# Side-chain changes in a minibinder against a putative phage head-tail adaptor

The target was a putative phage head-tail adaptor from Peptostreptococcus, or possibly one domain of it, with the sequence: MKRLDDVIELLQVEITSDKELNQIKKHKSAEVFCKVDSVSRGEIYNAAITGLRPTYTITMNEFEYSGESEIKYNGQLYSVLRTYKKDDYIELTVGGKLGKID

The starting design was a helical minibinder of 79 residues: SLEKIKRLKKQALTFIEPAKSVIEKYKSKSALAHMILSEMIRILEEAPDDPEELKEVLKILKKKALEILRIARAEAANN

Folding the sequences together gives this model.
């Protein structure tokens, strides 16, 4: 069975209002248990084509995923590049941009 | 329904397993972390076969599993 002994933060956008009723956009996070693996060489090759660098494959319980587009792991922000549901789990391929400073 | 109860219990087990794995991964010797794990197991064993009660049990177990993680990480950081 998969050992979900790591944790990520799923990031959701929350819109709130300040005292002056201005909209404030912020991220609300939810911690979820997961397993983090390095991406395959095939995924690295595809990144060179798409301009997005996959870094990890993250397996977590499918019922906890709500379609979040960003996650935080070890203090670093990653984008969810794609998902794949298998049985009761969902695999998130996550990464950052390929490029100079970004 | 019976299928909903089975699914909720299966989901509840997905919080007990990570709690065990976290204790093992960080080699936690915290009496508090181990007591929380034992409590989680008892809570699920004693949970009524009622969907609304099991949904609350899921919330409780997730919070306790995350508490175990916080304890284990704090313990490891001080070593």
């Amino acid at each position: 069975m998969k050992r979900l002994d790591d944790v990520i933060e799923l990031l959701q956008v929350e819109i709130t209002s300040d005292k002056e009723l201005n909209q404030i956009k912020k991220h609300k996070s939810a911690e979820v248990f997961c397993k983090v693996d390095s991406v395959s060489r095939g995924e690295i090759y595809n990144a060179a084509i798409t301009g997005l660098r996959p870094t990890y494959t993250i397996t977590m319980n499918e019922f906890e995923y709500s379609g979040e587009s960003e996650i935080k792991y070890n203090g670093q922000l990653y984008s969810v590049l794609r998902t794949y549901k298998k049985d009761d789990y969902i695999e998130l391929t996550v990464g950052g941009k390929l490029g100079k400073i970004d | 329904s019976l299928e909903k109860i089975k699914r909720l219990k299966k989901q509840a087990l997905t919080f007990i397993e990570p709690a065990k794995s976290v204790i093992e991964k960080y080699k936690s010797k915290s009496a508090l972390a181990h007591m929380i794990l034992s409590e989680m197991i008892r809570i699920l064993e004693e949970a009524p076969d009622d969907p609304e009660e099991l949904k609350e049990v899921l919330k409780i177990l997730k919070k306790k599993a995350l508490e175990i993680l916080r304890i284990a990480r704090a313990e490891a950081a001080n070593n």

The site comprised the target's strand residues Asp5 to Val7, Glu31 to Phe33 and Asn61, its helical residues Phe63 and Glu64, and its loop residues Arg3, Leu4 and Asp88. All structures and effects reported here were computed from models of the complex rather than measured.

In the binder's first helix, Gln11, Thr14 and Phe15 lay against the target's Asn61, Phe63 and Glu64, Pro18 against Leu4 and Phe33, and Val22 and Lys25 against Asp5. Binder Lys10 and Glu24 formed salt bridges with Asp88 and Arg3, respectively. In the third helix, Ala65, Leu66 and Leu69 covered the target's Val7, Glu31 and Phe33, while Lys62 engaged both Glu64 and the backbone of Glu31. Each trial started from the best design so far, termed the baseline, and was compared with it.

## 1. Q11N+K59A

Binder Gln11, which rested on target Phe63, was shortened to asparagine, and Lys59, which had no stable contact with the target, became alanine. The predicted verdict was an improved binder, and the variant became the baseline. Asn11 still met Phe63, and Ala59 made no lasting contact. The contacts did not explain the gain, and neither change could be credited alone.

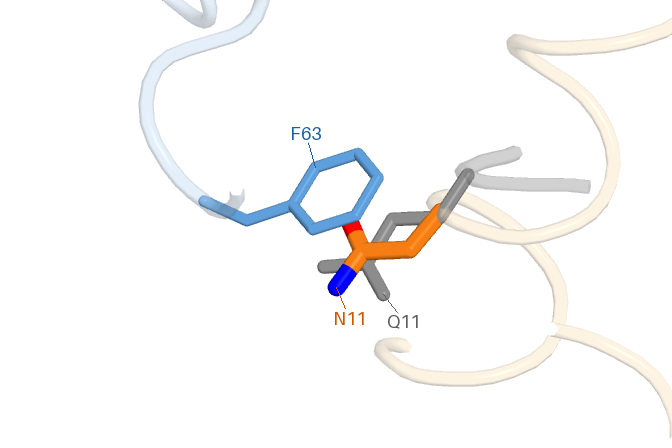
Q11N beside target Phe63, with the old side chain in gray, the new one in orange and the target in blue. Here and below, any dashes link polar atoms that lie close in one sampled model; the description keeps to bonds found in a majority of the models.

## 2. L58A+L66N

Two leucines in the binder's third helix were replaced: Leu58, which touched target Phe63, and Leu66, which lay across Glu31 and Phe33. Predicted binding moved sharply downward, and both changes were discarded. The variant could not be placed on the target with confidence. Loss of hydrophobic cover over the two aromatic rings was a plausible cause, although the share of each change was unknown.

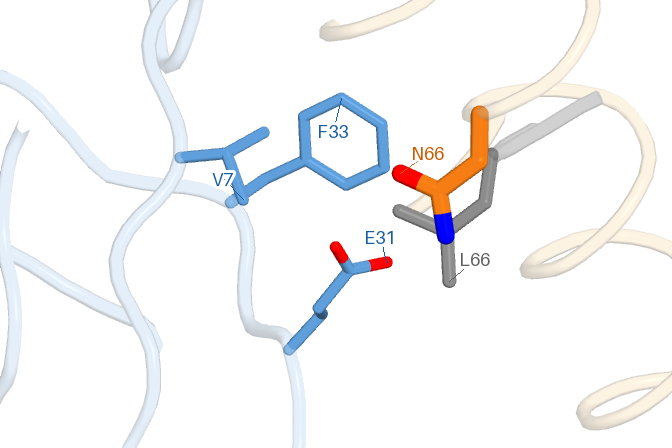
L66N with target Val7, Glu31 and Phe33.

## 3. F15E

Glutamate replaced binder Phe15, whose ring lay against target Phe63 and Glu64. Modelled in the complex, the variant seemed a weaker binder and was not kept. Glu15 brought a negative charge close to Glu64, and binder Thr14 lost its packing against Asn61 and Phe63, although Lys62 gained contact with target Val32. Removal of the ring probably accounted for the loss, perhaps together with charge repulsion.

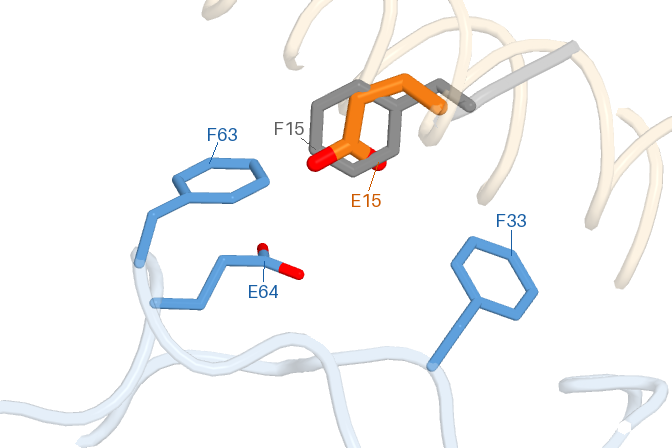
F15E with target Phe33, Phe63 and Glu64.

## 4. F15N

Binder Phe15, the partner of target Phe63 and Glu64, was next changed to neutral, polar asparagine. With this change, the binder was expected to grip the target far more loosely than the baseline did, so phenylalanine stayed. Asn15 held no steady contact. Because it carried no charge, the result pointed to missing nonpolar packing as sufficient cause for a loss here.

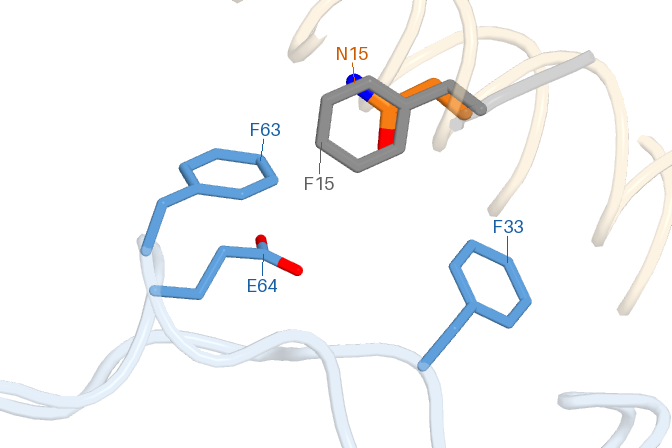
F15N with target Phe33, Phe63 and Glu64.

## 5. F15G

Glycine removed the binder's Phe15 side chain altogether from its place beside target Phe63 and Glu64. The predicted affinity declined, and the baseline stood. Gly15 had no stable contact, again suggesting a need for the ring, and glycine also tends to destabilize helices. The contacts did not explain why it was less damaging than asparagine.

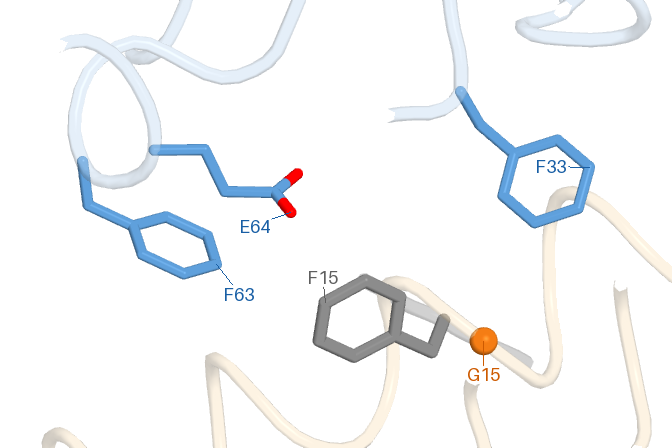
F15G with target Phe33, Phe63 and Glu64.

## 6. P18L

Binder Pro18, seated against target Leu4 and Phe33, became leucine. The computed outcome was essentially no change in engagement, and proline was retained. Leu18 touched the same two residues, but binder Thr14 and Val22 lost their packing against Asn61 and Asp5, and Glu24 its salt bridge with Arg3. Any benefit of the larger side chain may have been offset by these losses.

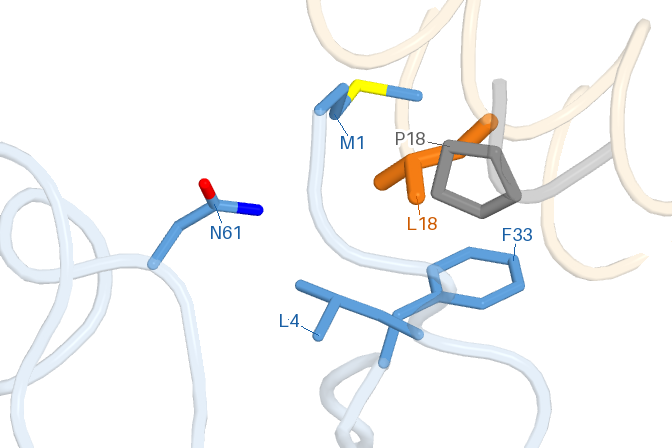
P18L with target Met1, Leu4, Phe33 and Asn61.

## 7. R7K

Binder Arg7, which had no persistent target contact in this baseline, was exchanged for lysine. The variant was predicted to be a roughly equivalent binder and was not adopted. Lys7 likewise found no steady partner, so the exchange probably left the interface much as it had been.

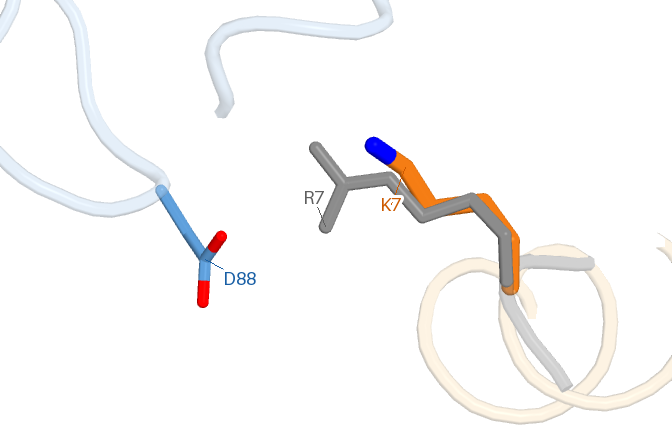
R7K with target Asp88.

## 8. T14N

Asparagine replaced binder Thr14, which sat against target Asn61 and Phe63. Modelled binding shifted downward, and the change was dropped. Asn14 touched and hydrogen-bonded to Asn61 but no longer met Phe63. Threonine's compact, branched shape may have fitted better, but the contacts alone did not settle why a variant with an added hydrogen bond fared worse.

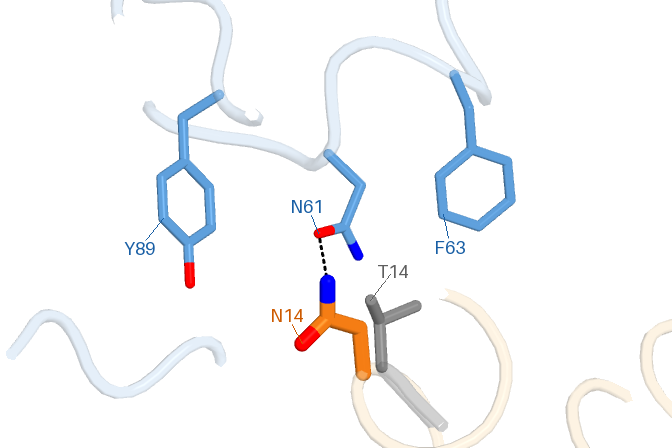
T14N with target Asn61, Phe63 and Tyr89.

## 9. S21A

Binder Ser21, which only grazed target Arg3 and Asp5, was changed to alanine. In the modelled complex the variant appeared a stronger binder, and it became the baseline. Ala21 settled against both residues. Its methyl group probably suited the nonpolar portions of these charged side chains, and alanine's preference for helices may also have steadied the first helix.

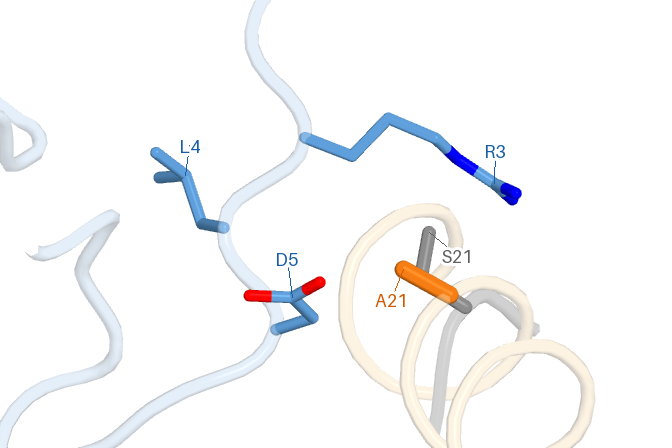
S21A with target Arg3, Leu4 and Asp5.

## 10. V22L

Binder Val22, in contact with target Asp5, was enlarged to leucine. Once this change was made, the predicted grip was much looser than the baseline's, and valine was kept. Leu22 still touched Asp5 and also reached Phe33, while binder Thr14 gained a hydrogen bond to Asn61. These additions did not explain the loss, though the longer side chain may have crowded a closely fitted surface.

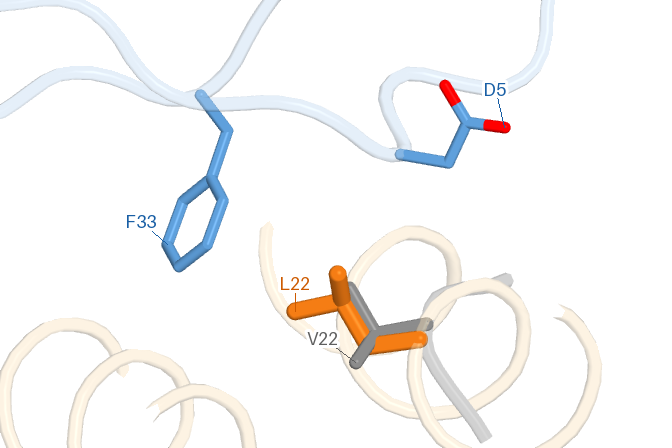
V22L with target Asp5 and Phe33.

## 11. F15L

Leucine, hydrophobic but not aromatic, took the place of binder Phe15 beside target Phe63 and Glu64. The computed affinity fell, and the variant was set aside. Leu15 only brushed Glu64, and binder Thr14 lost its packing against Asn61 and Phe63. Hydrophobicity alone thus seemed insufficient, and the position probably needed the reach and flat face of the ring.

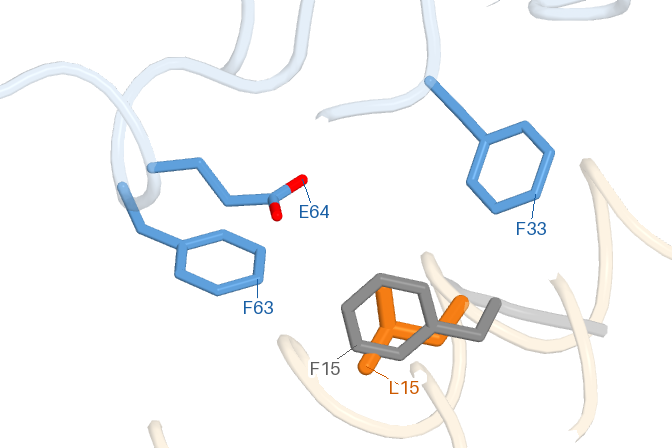
F15L with target Phe33, Phe63 and Glu64.

## 12. E24M+L66R

Binder Glu24, salt-bridged to target Arg3, became methionine, and Leu66, lying on Glu31 and Phe33, became arginine. The predicted outcome was a large loss of engagement, and neither change was carried forward. No reliable bound arrangement emerged. As in trial 2, a polar residue at position 66 may have spoiled the packing over Phe33, but neither trial isolated that position.

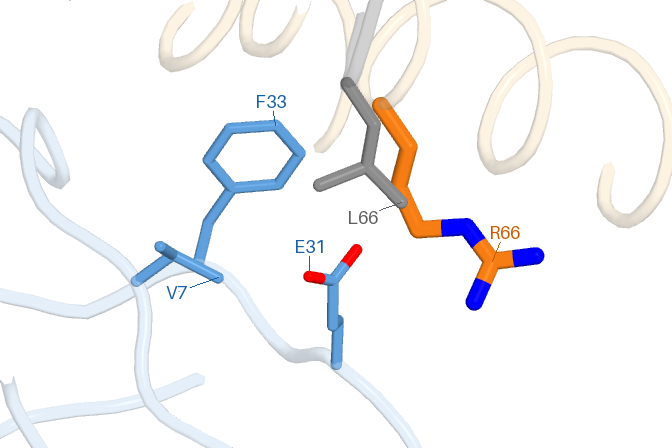
L66R with target Val7, Glu31 and Phe33.

## 13. A21R+R73K

Arginine replaced binder Ala21, which touched target Arg3 and Asp5, and lysine replaced Arg73, which formed a salt bridge with Asp6. The prediction was a severely impaired binder, leaving the baseline in place.

Arg21 still touched Asp5 but brought its positive charge near Arg3, and Lys73 did not hold Asp6. Elsewhere, binder Glu17 lost a salt bridge with Arg3, and Thr14 and Val22 lost their packing against Phe63 and Asp5. Binder Arg7 gained a salt bridge with Asp88, and Thr14 a hydrogen bond to Asn61. Repulsion at position 21, the broken pairing at position 73, or both could have been responsible.

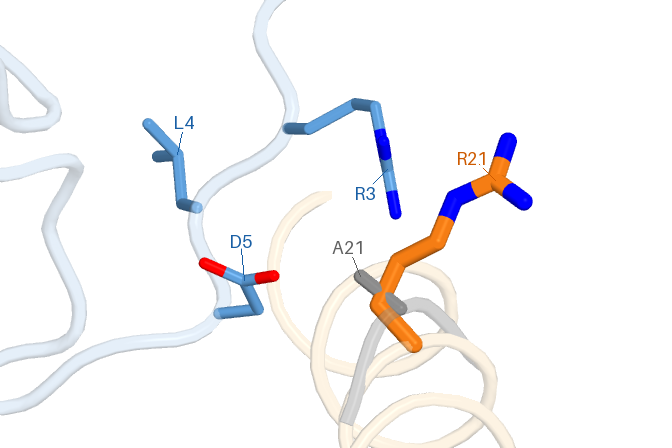
A21R with target Arg3, Leu4 and Asp5.

## 14. M35A

Met35, in the binder's second helix and without stable target contact, was trimmed to alanine. Predicted binding moved in neither direction to any clear extent, and methionine was retained. Ala35 also lay away from the target, which probably explained the indifference.

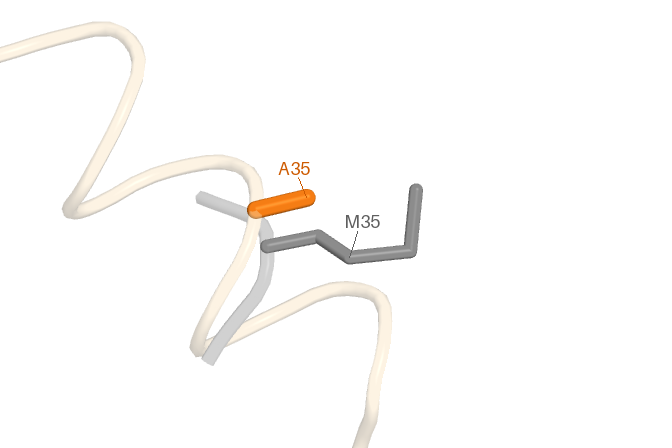
M35A, with no target residue near enough to be drawn.

## 15. P18S

Serine replaced binder Pro18, which rested against target Leu4 and Phe33. As modelled, the variant seemed a stronger binder, and it became the baseline. Ser18 kept the Phe33 contact and formed a hydrogen bond to the backbone of Leu4. Binder Thr14 gained a hydrogen bond to Asn61 but left Phe63, Glu17 lost its salt bridge with Arg3, and Leu69 no longer touched Phe33.

The backbone hydrogen bond was a likely source of the gain, since neither a proline nor a leucine side chain could supply it. Relieving the helix of proline seemed an incomplete explanation, because leucine had done that without benefit.

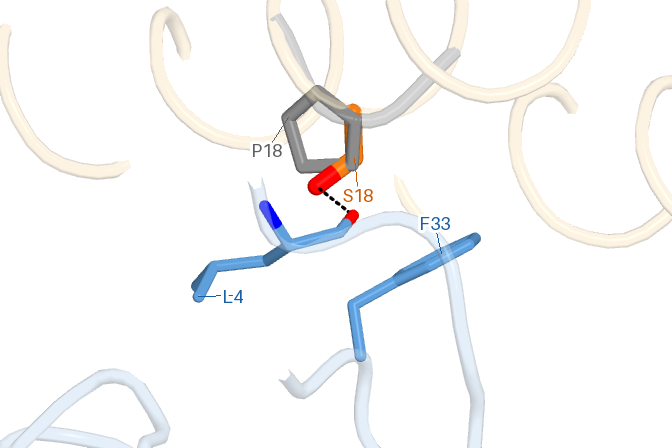
P18S with target Leu4 and Phe33.

## 16. A21V

Binder Ala21, lying against target Arg3 and Asp5, was enlarged to valine. The binder was then expected to grip about as tightly as the baseline, and alanine stayed. Val21 kept both contacts, and binder Glu17 came to touch target Met1. The position apparently tolerated a little more nonpolar bulk without profiting from it.

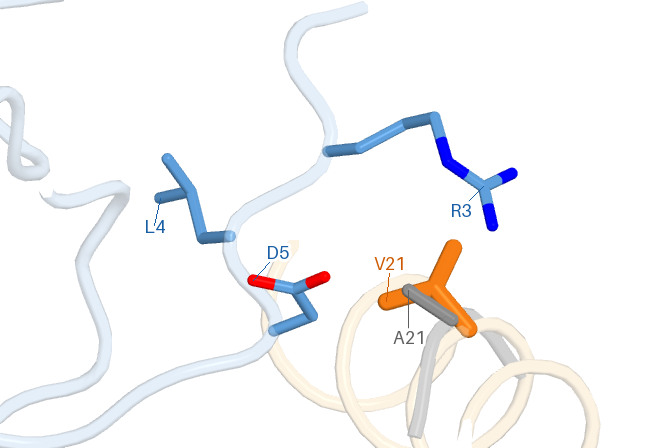
A21V with target Arg3, Leu4 and Asp5.

## 17. T14V+F15I

Binder Thr14, which touched and hydrogen-bonded to target Asn61, became valine, while Phe15, now against Phe33, Phe63 and Glu64, became isoleucine. The predicted affinity declined steeply, and the pair was rejected. Val14 scarcely reached Asn61, and Ile15 made only glancing contact with Phe63 and Glu64. Loss of the ring fitted the earlier results at position 15, but removal of the threonine hydroxyl could also have contributed.

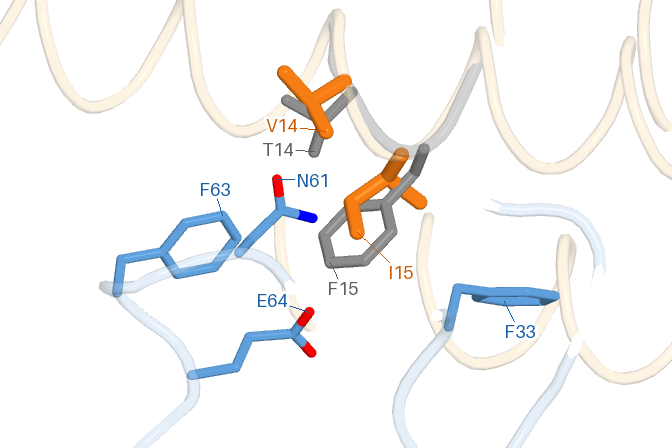
T14V+F15I with target Phe33, Asn61, Phe63 and Glu64.

## 18. E24S

Serine replaced binder Glu24, the salt-bridge partner of target Arg3. The modelled outcome was no appreciable change in engagement, and glutamate was kept. Ser24 hydrogen-bonded to Arg3, and binder Glu17 gained contact with target Met1. A neutral polar contact therefore seemed able to stand in for the charged one. This cast further suspicion on L66R in trial 12, although methionine at position 24 was never tested alone.

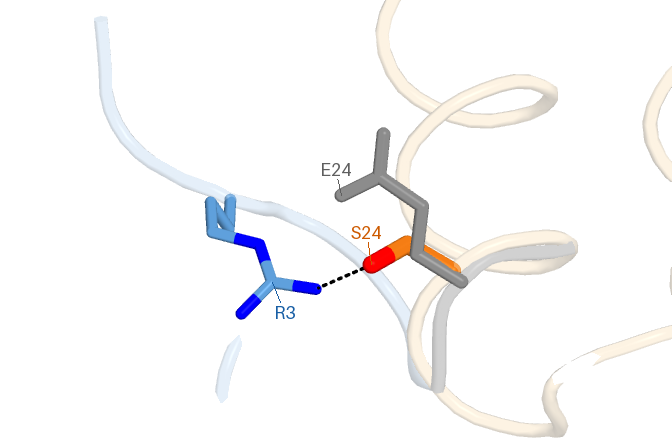
E24S with target Arg3.

## 19. R7K

Lysine was again substituted for binder Arg7, which in this baseline formed a salt bridge with target Asp88. The computed verdict was an approximately equivalent binder, and the baseline was unchanged. Lys7 made no lasting contact, suggesting that the bridge contributed little, perhaps because binder Lys10 also paired with Asp88.

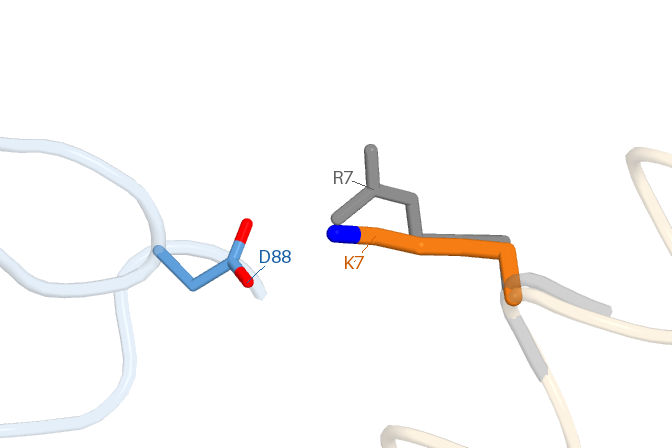
R7K with target Asp88.

## The resulting design and the preferences of the target

The best design was that of trial 15, which carried Q11N+P18S+S21A+K59A. It had a confidently modelled interface and was predicted to bind far better than the starting design.

Its sequence was: SLEKIKRLKKNALTFIESAKAVIEKYKSKSALAHMILSEMIRILEEAPDDPEELKEVLAILKKKALEILRIARAEAANN

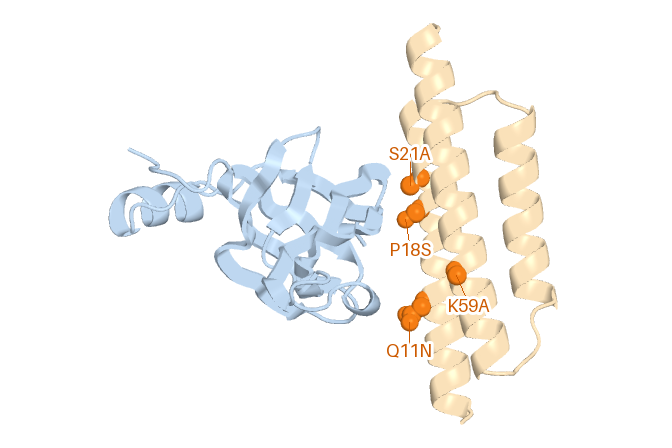
The whole final complex, with the target in pale blue, the binder in pale orange and the side chains that differ from the start as orange spheres.

The predictions favored a binder that covered the target's Phe33 and Phe63 with its first and third helices. The clearest preference was for phenylalanine at binder position 15, where glutamate, asparagine, glycine and leucine each fared worse. Threonine was preferred to asparagine at position 14, beside target Asn61. Leucines at positions 58 and 66 also appeared worth keeping, and Asn11 with Ala59 was favorable, although the evidence for all four came from paired changes.

Along the target's Arg3, Leu4 and Asp5, the predictions favored small side chains: serine at binder position 18 to bond with the backbone, alanine or valine at 21, and valine rather than leucine at 22. Around these, binder Lys10, Lys25, Lys62 and Arg73 paired with target Asp88, Asp5, Glu64 and Asp6, respectively, though none was changed alone. The salt bridges from positions 7 and 24 could each be given up at little predicted cost. On this evidence, a designer should avoid removing the ring at position 15 or lengthening residue 22, and should probably also avoid a polar residue at 66 or a positive charge at 21, next to the target's Arg3.